# Side-chain chemistry of a minibinder against a YjgF-like protein

The site on this YjgF-like protein posed a mixed chemical problem. Built mostly from loops, it placed nonpolar side chains close to charged ones and to exposed backbone. Covering nonpolar surface is generally favorable, but taking water away from polar groups has a cost unless they find new partners.

Target sequence: MSTKTAVRTDKAPPPFPVYNQAIVHEKTVYVSGQLGMCPESKEMLEGSISVRTERALKNMTAVLEAAGSSMDNVLKVVVFLTDMKDFAEVNSVYEKFFGDVKPARSCIAVHQLPLGTDVEIECVAHL

Starting binder, 63 residues: GFQEEGIRQMEAAIPHVKDPEIKKYAEEMIEVAKRKAARGINTPRTRRFFIWLLPFIRYYAAQ

Predicted complex (target, then binder):
Amino acid sequence: MSTKTAVRTDKAPPPFPVYNQAIVHEKTVYVSGQLGMCPESKEMLEGSISVRTERALKNMTAVLEAAGSSMDNVLKVVVFLTDMKDFAEVNSVYEKFFGDVKPARSCIAVHQLPLGTDVEIECVAHL
Amino acid sequence: GFQEEGIRQMEAAIPHVKDPEIKKYAEEMIEVAKRKAARGINTPRTRRFFIWLLPFIRYYAAQ
């Protein structure tokens, strides 16, 4: 019998049907990549990458909370960018979401991201 | 123009999307596209959104 549980909240953008917003297995939460998309309008937010980074991290927060976790419990983050020139601007927003013990992190540049956006953020957390 | 033609092509493809959950997702994205077009938003990011969205819908319309 599978012990993994799907997480679903309307406080984050709906997932595409081939995946879930997050999966909980044992005491670990695996969160799908979050975009700078408004959960209500489904629009990728306009403005600078800072605006989309903040929204993506708020969406991640909502998914973690729906799973019974929190940003304080994040262990590993992966940040996907389409241009590494945005690294410092993304970091300036990112650092506001984590406390004294920062999670482990990779940040990489990819050719494209879904919906033509420029930032996607995923994480693994504990319960 | 580019956005209007893209929307026209997406709307033509949508009826062929068989999976109801994928169809609902695609319909929501077409509505987003229409709102951007109506507001005259024509940034490089908006262009990339249209370039991404049309083949995405066509793939599932062809399944």

All structures and effects described here came from a structure prediction model, and real binding may differ.

The binder met the target through its second and third helices. Each mutant was made from the baseline, meaning the best design up to that point, and was compared with it.

## R35D and F49M

Binder Arg35, in helix 2, formed a salt bridge with target Glu43 and a hydrogen bond to the backbone of target Ser41. Binder Phe49, in helix 3, rested on target Leu115. Together, R35D and F49M were predicted to weaken binding.

Met49 still touched target Leu115, but Asp35 lost the arginine's interactions and put a negative charge near target Glu43. Repulsion was a plausible cause, although the two mutations were not separated.

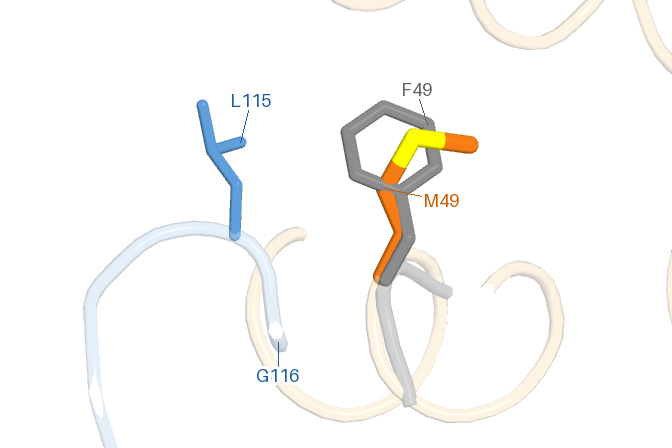
F49M beside target Leu115 and Gly116, with the old side chain in gray, the new one in orange and target residues in blue. In every panel, a dashed line is a polar contact in that particular model; the text counts only contacts that most of the models share.

## R48P

In helix 3, binder Arg48 lay against target Gly116 and hydrogen-bonded to its backbone. The R48P mutant was expected to be a much weaker binder.

It could not be placed reliably on the target. Proline cannot donate that hydrogen bond and tends to disrupt helices, so either effect may have contributed.

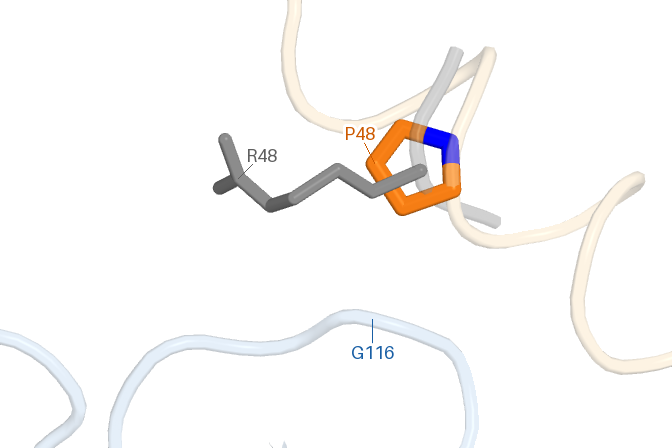
R48P shown with target Gly116.

## R35N and W52L

R35N shortened the binder side chain that reached target Ser41 and Glu43, while W52L removed a helix 3 indole ring that covered target Pro114 and Leu115. This mutant scored far below the baseline.

No dependable bound arrangement emerged. Asparagine lacks arginine's charge and reach, and leucine offers less surface than tryptophan, so both polar and nonpolar contacts may have suffered.

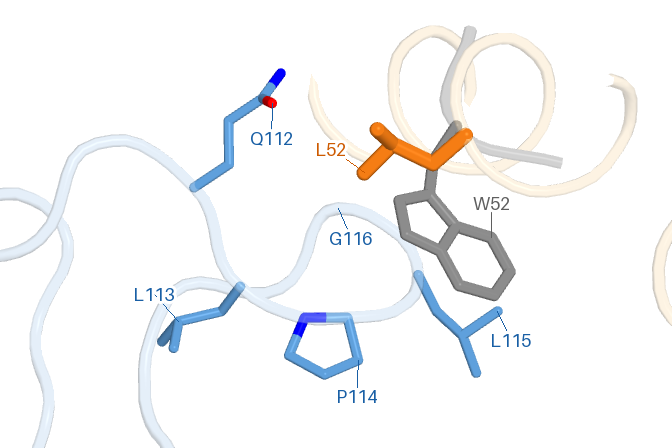
W52L and the target loop from Gln112 to Gly116.

## E21M and M29R

Both mutations fell in helix 2, where binder Glu21 touched target Pro17 and binder Met29 lay against target Lys42 and Leu115. With E21M and M29R, the design was predicted to bind more weakly.

Met21 kept the contact with target Pro17. Arg29 still touched target Leu115 and hydrogen-bonded to the backbone of target Lys42, which also gained a salt bridge from binder Glu28. These contacts did not explain the decline, though partly burying a new charge could have been costly.

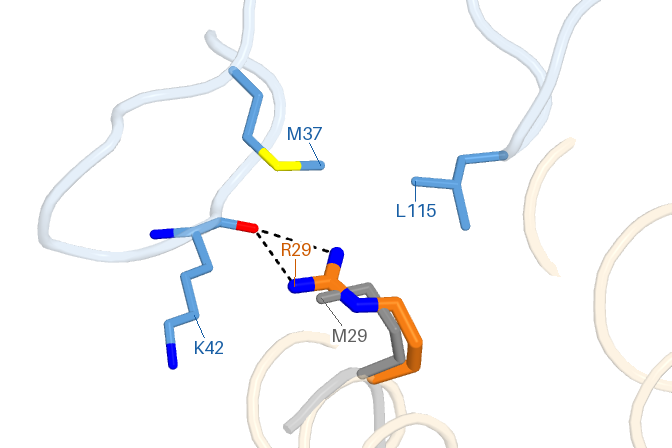
M29R among target Met37, Lys42 and Leu115.

## R35Y

R35Y alone replaced the binder arginine that linked target Ser41 and Glu43. The mutation was predicted to weaken binding sharply.

The mutant's position on the target was too uncertain to assign contacts. Because nothing else was mutated, the result pointed to position 35 itself, where a neutral, rigid ring probably could not replace a long, positive side chain.

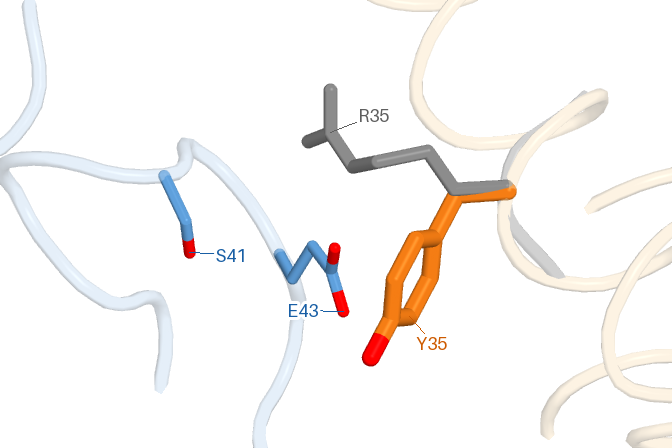
R35Y near target Ser41 and Glu43, with the mutant overlaid on the earlier design's pose.

## R48F

R48F put an aromatic ring in place of the binder arginine that bonded to the backbone of target Gly116. The resulting design scored far below the baseline, which was still the starting sequence.

Again there was no trustworthy placement. Phenylalanine fits a helix much better than proline, so the two results suggested a shared problem: the loss of arginine's charged, hydrogen-bonding tip.

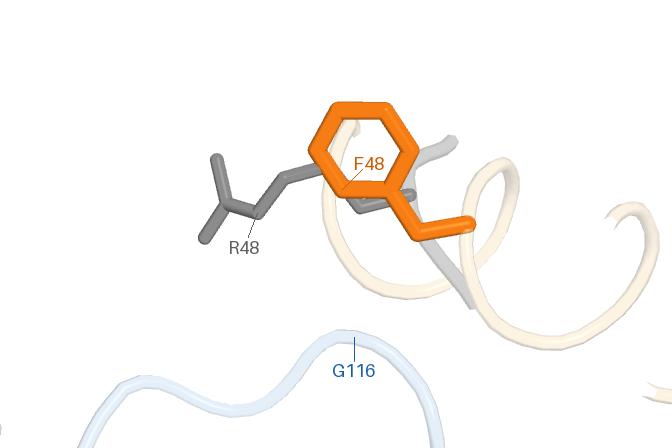
R48F next to target Gly116.

## Y25W

Binder Tyr25, in helix 2, leaned on target Phe16. Enlarging its ring system through Y25W was predicted to strengthen binding, and this mutant became the baseline.

Trp25 reached both Phe16 and Pro17 of the target. The broader indole probably covered more of this nonpolar loop, where aromatic and proline rings both offer good packing surfaces.

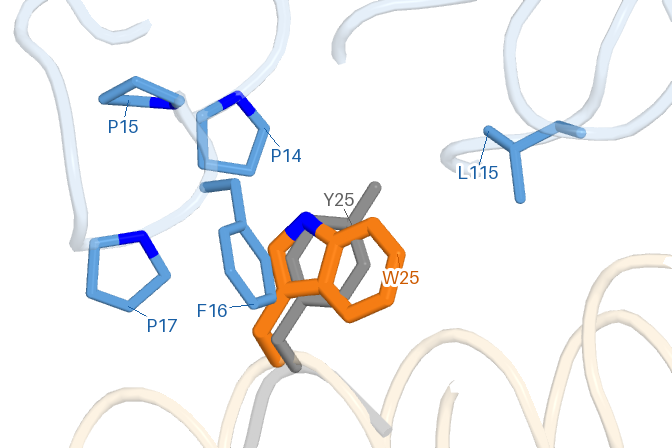
Y25W with target Pro14, Pro15, Phe16, Pro17 and Leu115.

## K36M and L53I

Binder Lys36, in helix 2, formed a salt bridge with target Glu46, whereas binder Leu53, in helix 3, only grazed target Leu115. The combination of K36M and L53I was expected to be a weaker binder.

Met36 made no lasting contact, and Ile53 remained at the margin. The lost charge pair seemed the likeliest cause, although isoleucine is also less comfortable in a helix than leucine.

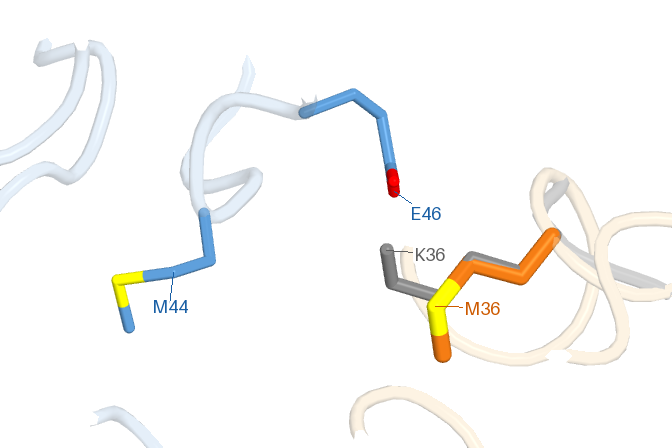
K36M alongside target Met44 and Glu46.

## A26F and E28D

In helix 2, binder Ala26 had no consistent target contact, and binder Glu28 just brushed target Pro14 and Lys42. The mutant carrying A26F and E28D was predicted to bind more tightly, so both mutations joined Y25W in the baseline.

Phe26 now met target Phe16, and Asp28 formed a salt bridge with target Lys42, which binder Met29 no longer touched. New hydrogen bonds ran from binder Trp25 and Lys36 to the target backbone at Pro14 and Met44, respectively. Added aromatic packing and a better placed charge may both have helped, but neither was tested alone.

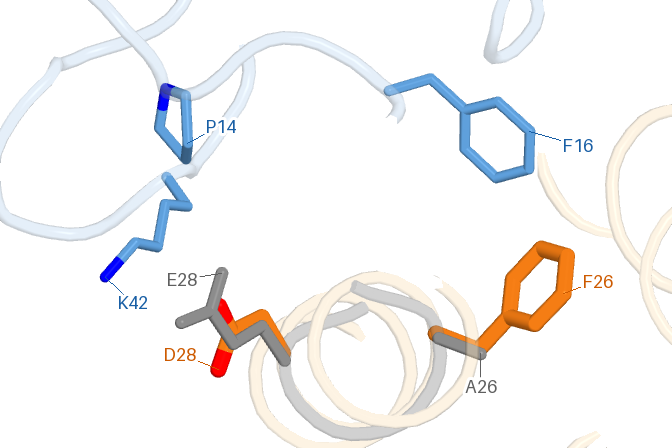
E28D and A26F with target Pro14, Phe16 and Lys42.

## W25I and V32N

In this baseline, binder Trp25 bonded to the backbone of target Pro14 and touched target Phe16 and Leu115. Further along helix 2, Val32 sat against target Lys42 and Glu43. W25I with V32N was predicted to weaken binding greatly.

Ile25 touched only target Pro14. Asn32 contacted target Glu43 and bonded to the backbone of target Ser41, while binder Arg35 lost its own bond there. Removing the indole and disturbing that polar arrangement could each have contributed.

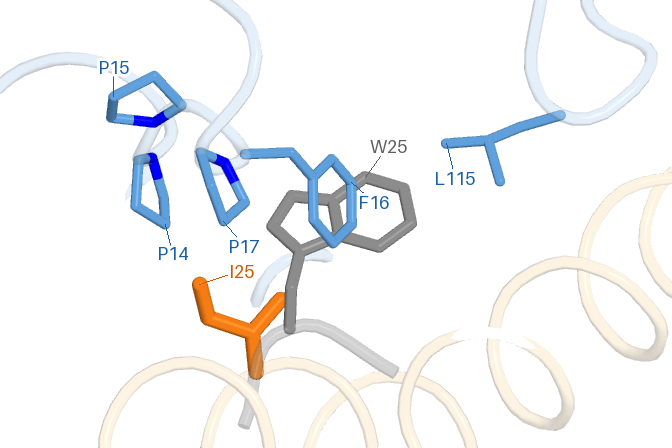
W25I beside target Pro14 through Pro17 and Leu115.

## W25V and I41T

W25V removed the same indole from target Pro14, Phe16 and Leu115, and I41T changed a binder loop residue that rested on target Glu46. A much weaker binder was expected from this pair.

Val25 retained only target Phe16, and Thr41 scarcely reached target Glu46. Both mutants with a smaller, branched residue at position 25 thus suggested a need for the large ring, although each carried a second mutation.

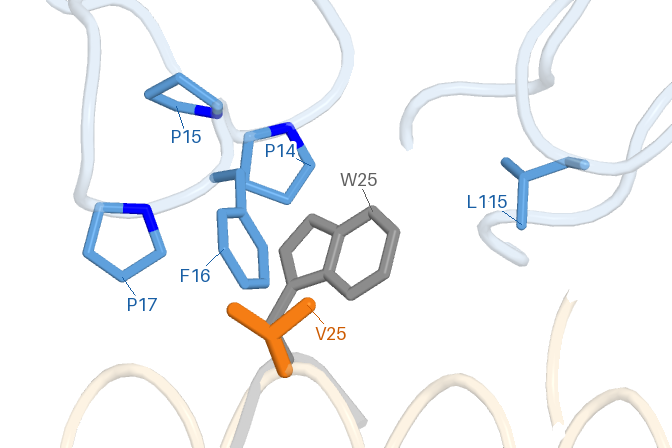
W25V with target Pro14, Pro15, Phe16, Pro17 and Leu115.

## E21D

E21D trimmed one methylene group from the binder glutamate lying against target Pro17. Predicted binding was essentially unchanged, and the baseline kept Glu21.

Asp21 made the same contact, suggesting that the length of this acidic side chain mattered little.

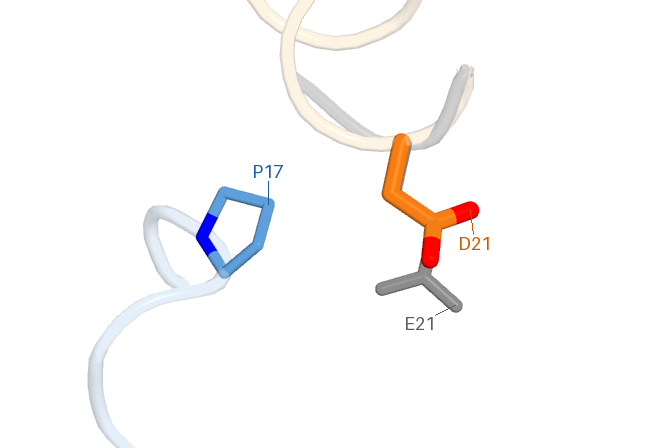
E21D next to target Pro17.

## R35P and R48L

R35P and R48L replaced the binder arginines that engaged target Ser41 and Glu43 from helix 2 and target Gly116 from helix 3. The double mutant scored far below the baseline.

Pro35 had no stable target contact, and binder Arg39 lost its salt bridge to target Glu43. Leu48 still touched target Gly116 but could not hydrogen-bond to it. Lost polar interactions were again a likely explanation, perhaps compounded by proline straining helix 2.

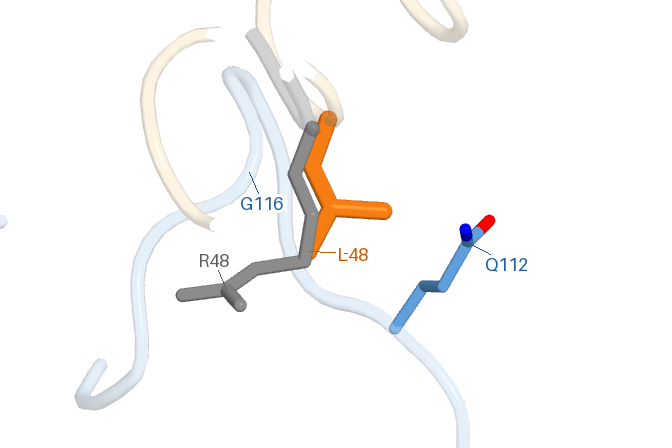
R48L near target Gln112 and Gly116.

## K36R and R45A

Binder Lys36 touched target Glu43, bonded to the backbone of target Met44 and paired with target Glu46. Binder Arg45, in helix 3, also paired with that glutamate but lay against the like-charged target Arg52. K36R with R45A scored about level with the baseline and was not carried forward.

Arg36 kept only the salt bridge, and Ala45 made no persistent contact. Relief of repulsion may have offset the lost interactions.

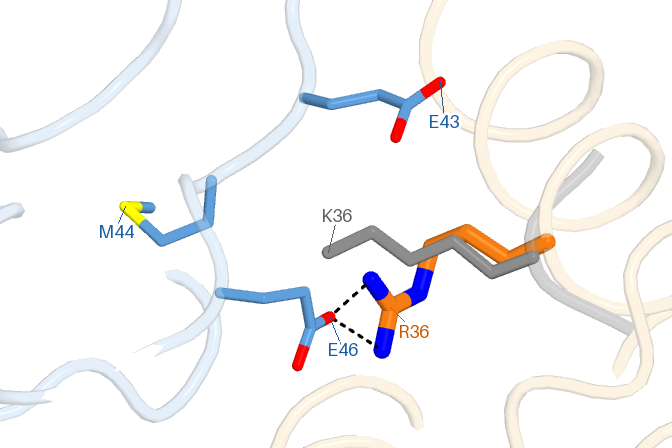
K36R with target Glu43, Met44 and Glu46.

## R45L and F56M

R45L replaced the binder arginine beside target Glu46 and Arg52, and F56M replaced a helix 3 ring that touched target Phe16. This mutant was expected to be a stronger binder and became the baseline.

Leu45 nestled against target Met44, Glu46 and Arg52, while binder Thr43 and Thr46 gained hydrogen bonds to target Glu46. Met56 made no sustained contact, and binder Met29 left target Leu115. Leucine plausibly removed repulsion while filling space that alanine had left empty, but its effect was not isolated from that of F56M.

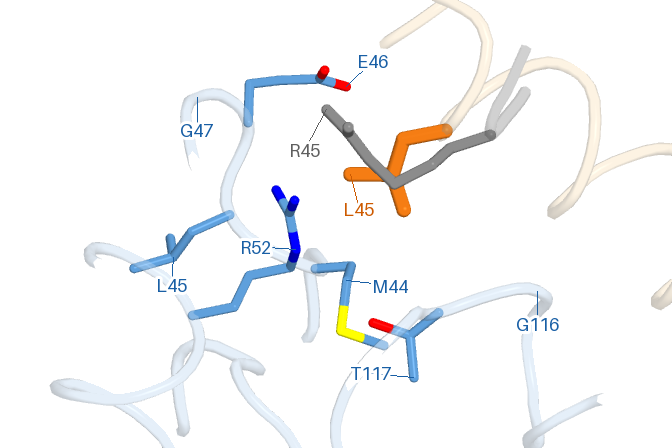
R45L amid target residues including Met44, Glu46 and Arg52.

## F49V

Binder Phe49 still lay against target Leu115. Shrinking it through F49V was predicted to weaken binding.

Val49 kept that contact, and binder Leu53 and Met29 now reached target Leu115 and Met37, respectively. The pattern of contacts alone did not explain the loss. Valine, like methionine earlier, may have covered the target leucine less well than a flat ring.

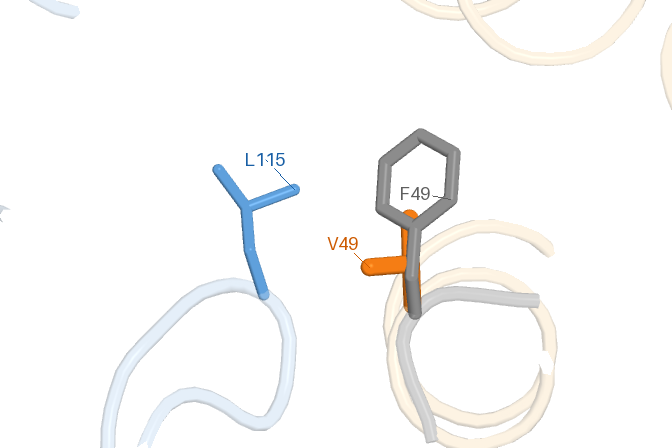
F49V beside target Leu115.

## I41W and Y60M

Binder Ile41 touched target Glu46 from the loop, and binder Tyr60 met target Phe16 from late in helix 3. With I41W and Y60M, the design scored below the baseline, and neither mutation was kept.

Trp41 still contacted target Glu46, but Met60 only skimmed target Phe16, and binder Trp25 lost its hydrogen bond to target Pro14. A looser fit around that loop was a possible cause, though the bulk of Trp41 could also have mattered.

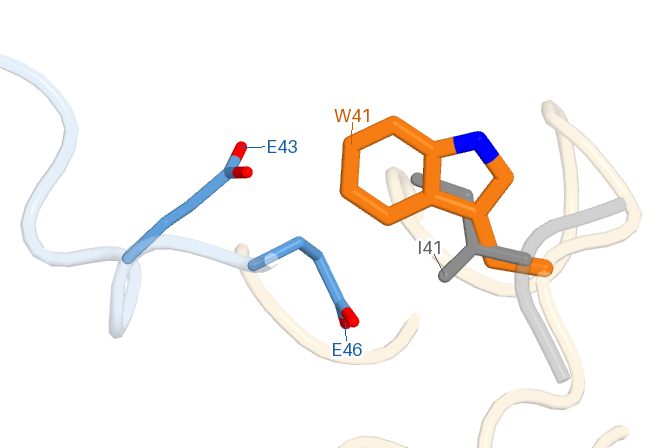
I41W near target Glu43 and Glu46.

## The final design: Y25W, A26F, E28D, R45L and F56M

The best design of the series carried these five mutations. It scored far above the start, and its interface was predicted with confidence.

Final sequence: GFQEEGIRQMEAAIPHVKDPEIKKWFEDMIEVAKRKAARGINTPLTRRFFIWLLPMIRYYAAQ

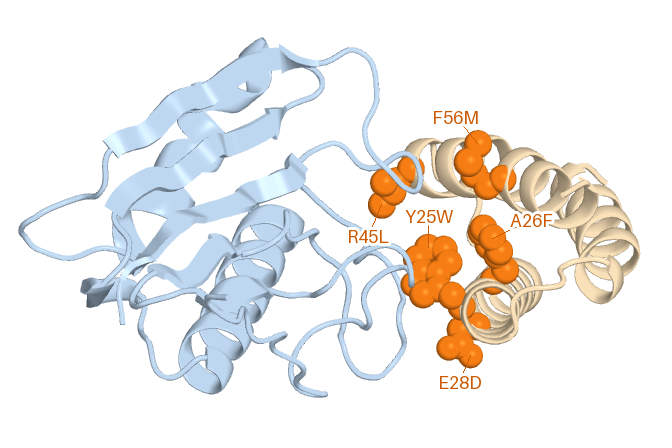
The whole final complex, with the target in pale blue, the binder in pale orange and the side chains that differ from the start as orange spheres.

## What this target wants from a binder

The predictions favored broad aromatic side chains over the nonpolar loops. Binder Trp25, Phe26 and Tyr60, together with Ile22, gathered around target Phe16, while binder Phe49 and Trp52 covered target Leu115. Single mutations supported Trp25 and Phe49 most directly.

At the polar groups, they favored binder Arg35 for target Ser41 and Glu43, and binder Arg48 for the backbone of target Gly116. Paired mutations gave more tentative support to binder Asp28 opposite target Lys42, a positive residue at binder position 36 opposite target Glu46, and leucine at binder position 45 beside target Arg52.

The changes to avoid, by these predictions, were replacing binder Arg35 or Arg48, shrinking the rings at binder positions 25 and 49, putting proline in the contact helices and bringing like charges together.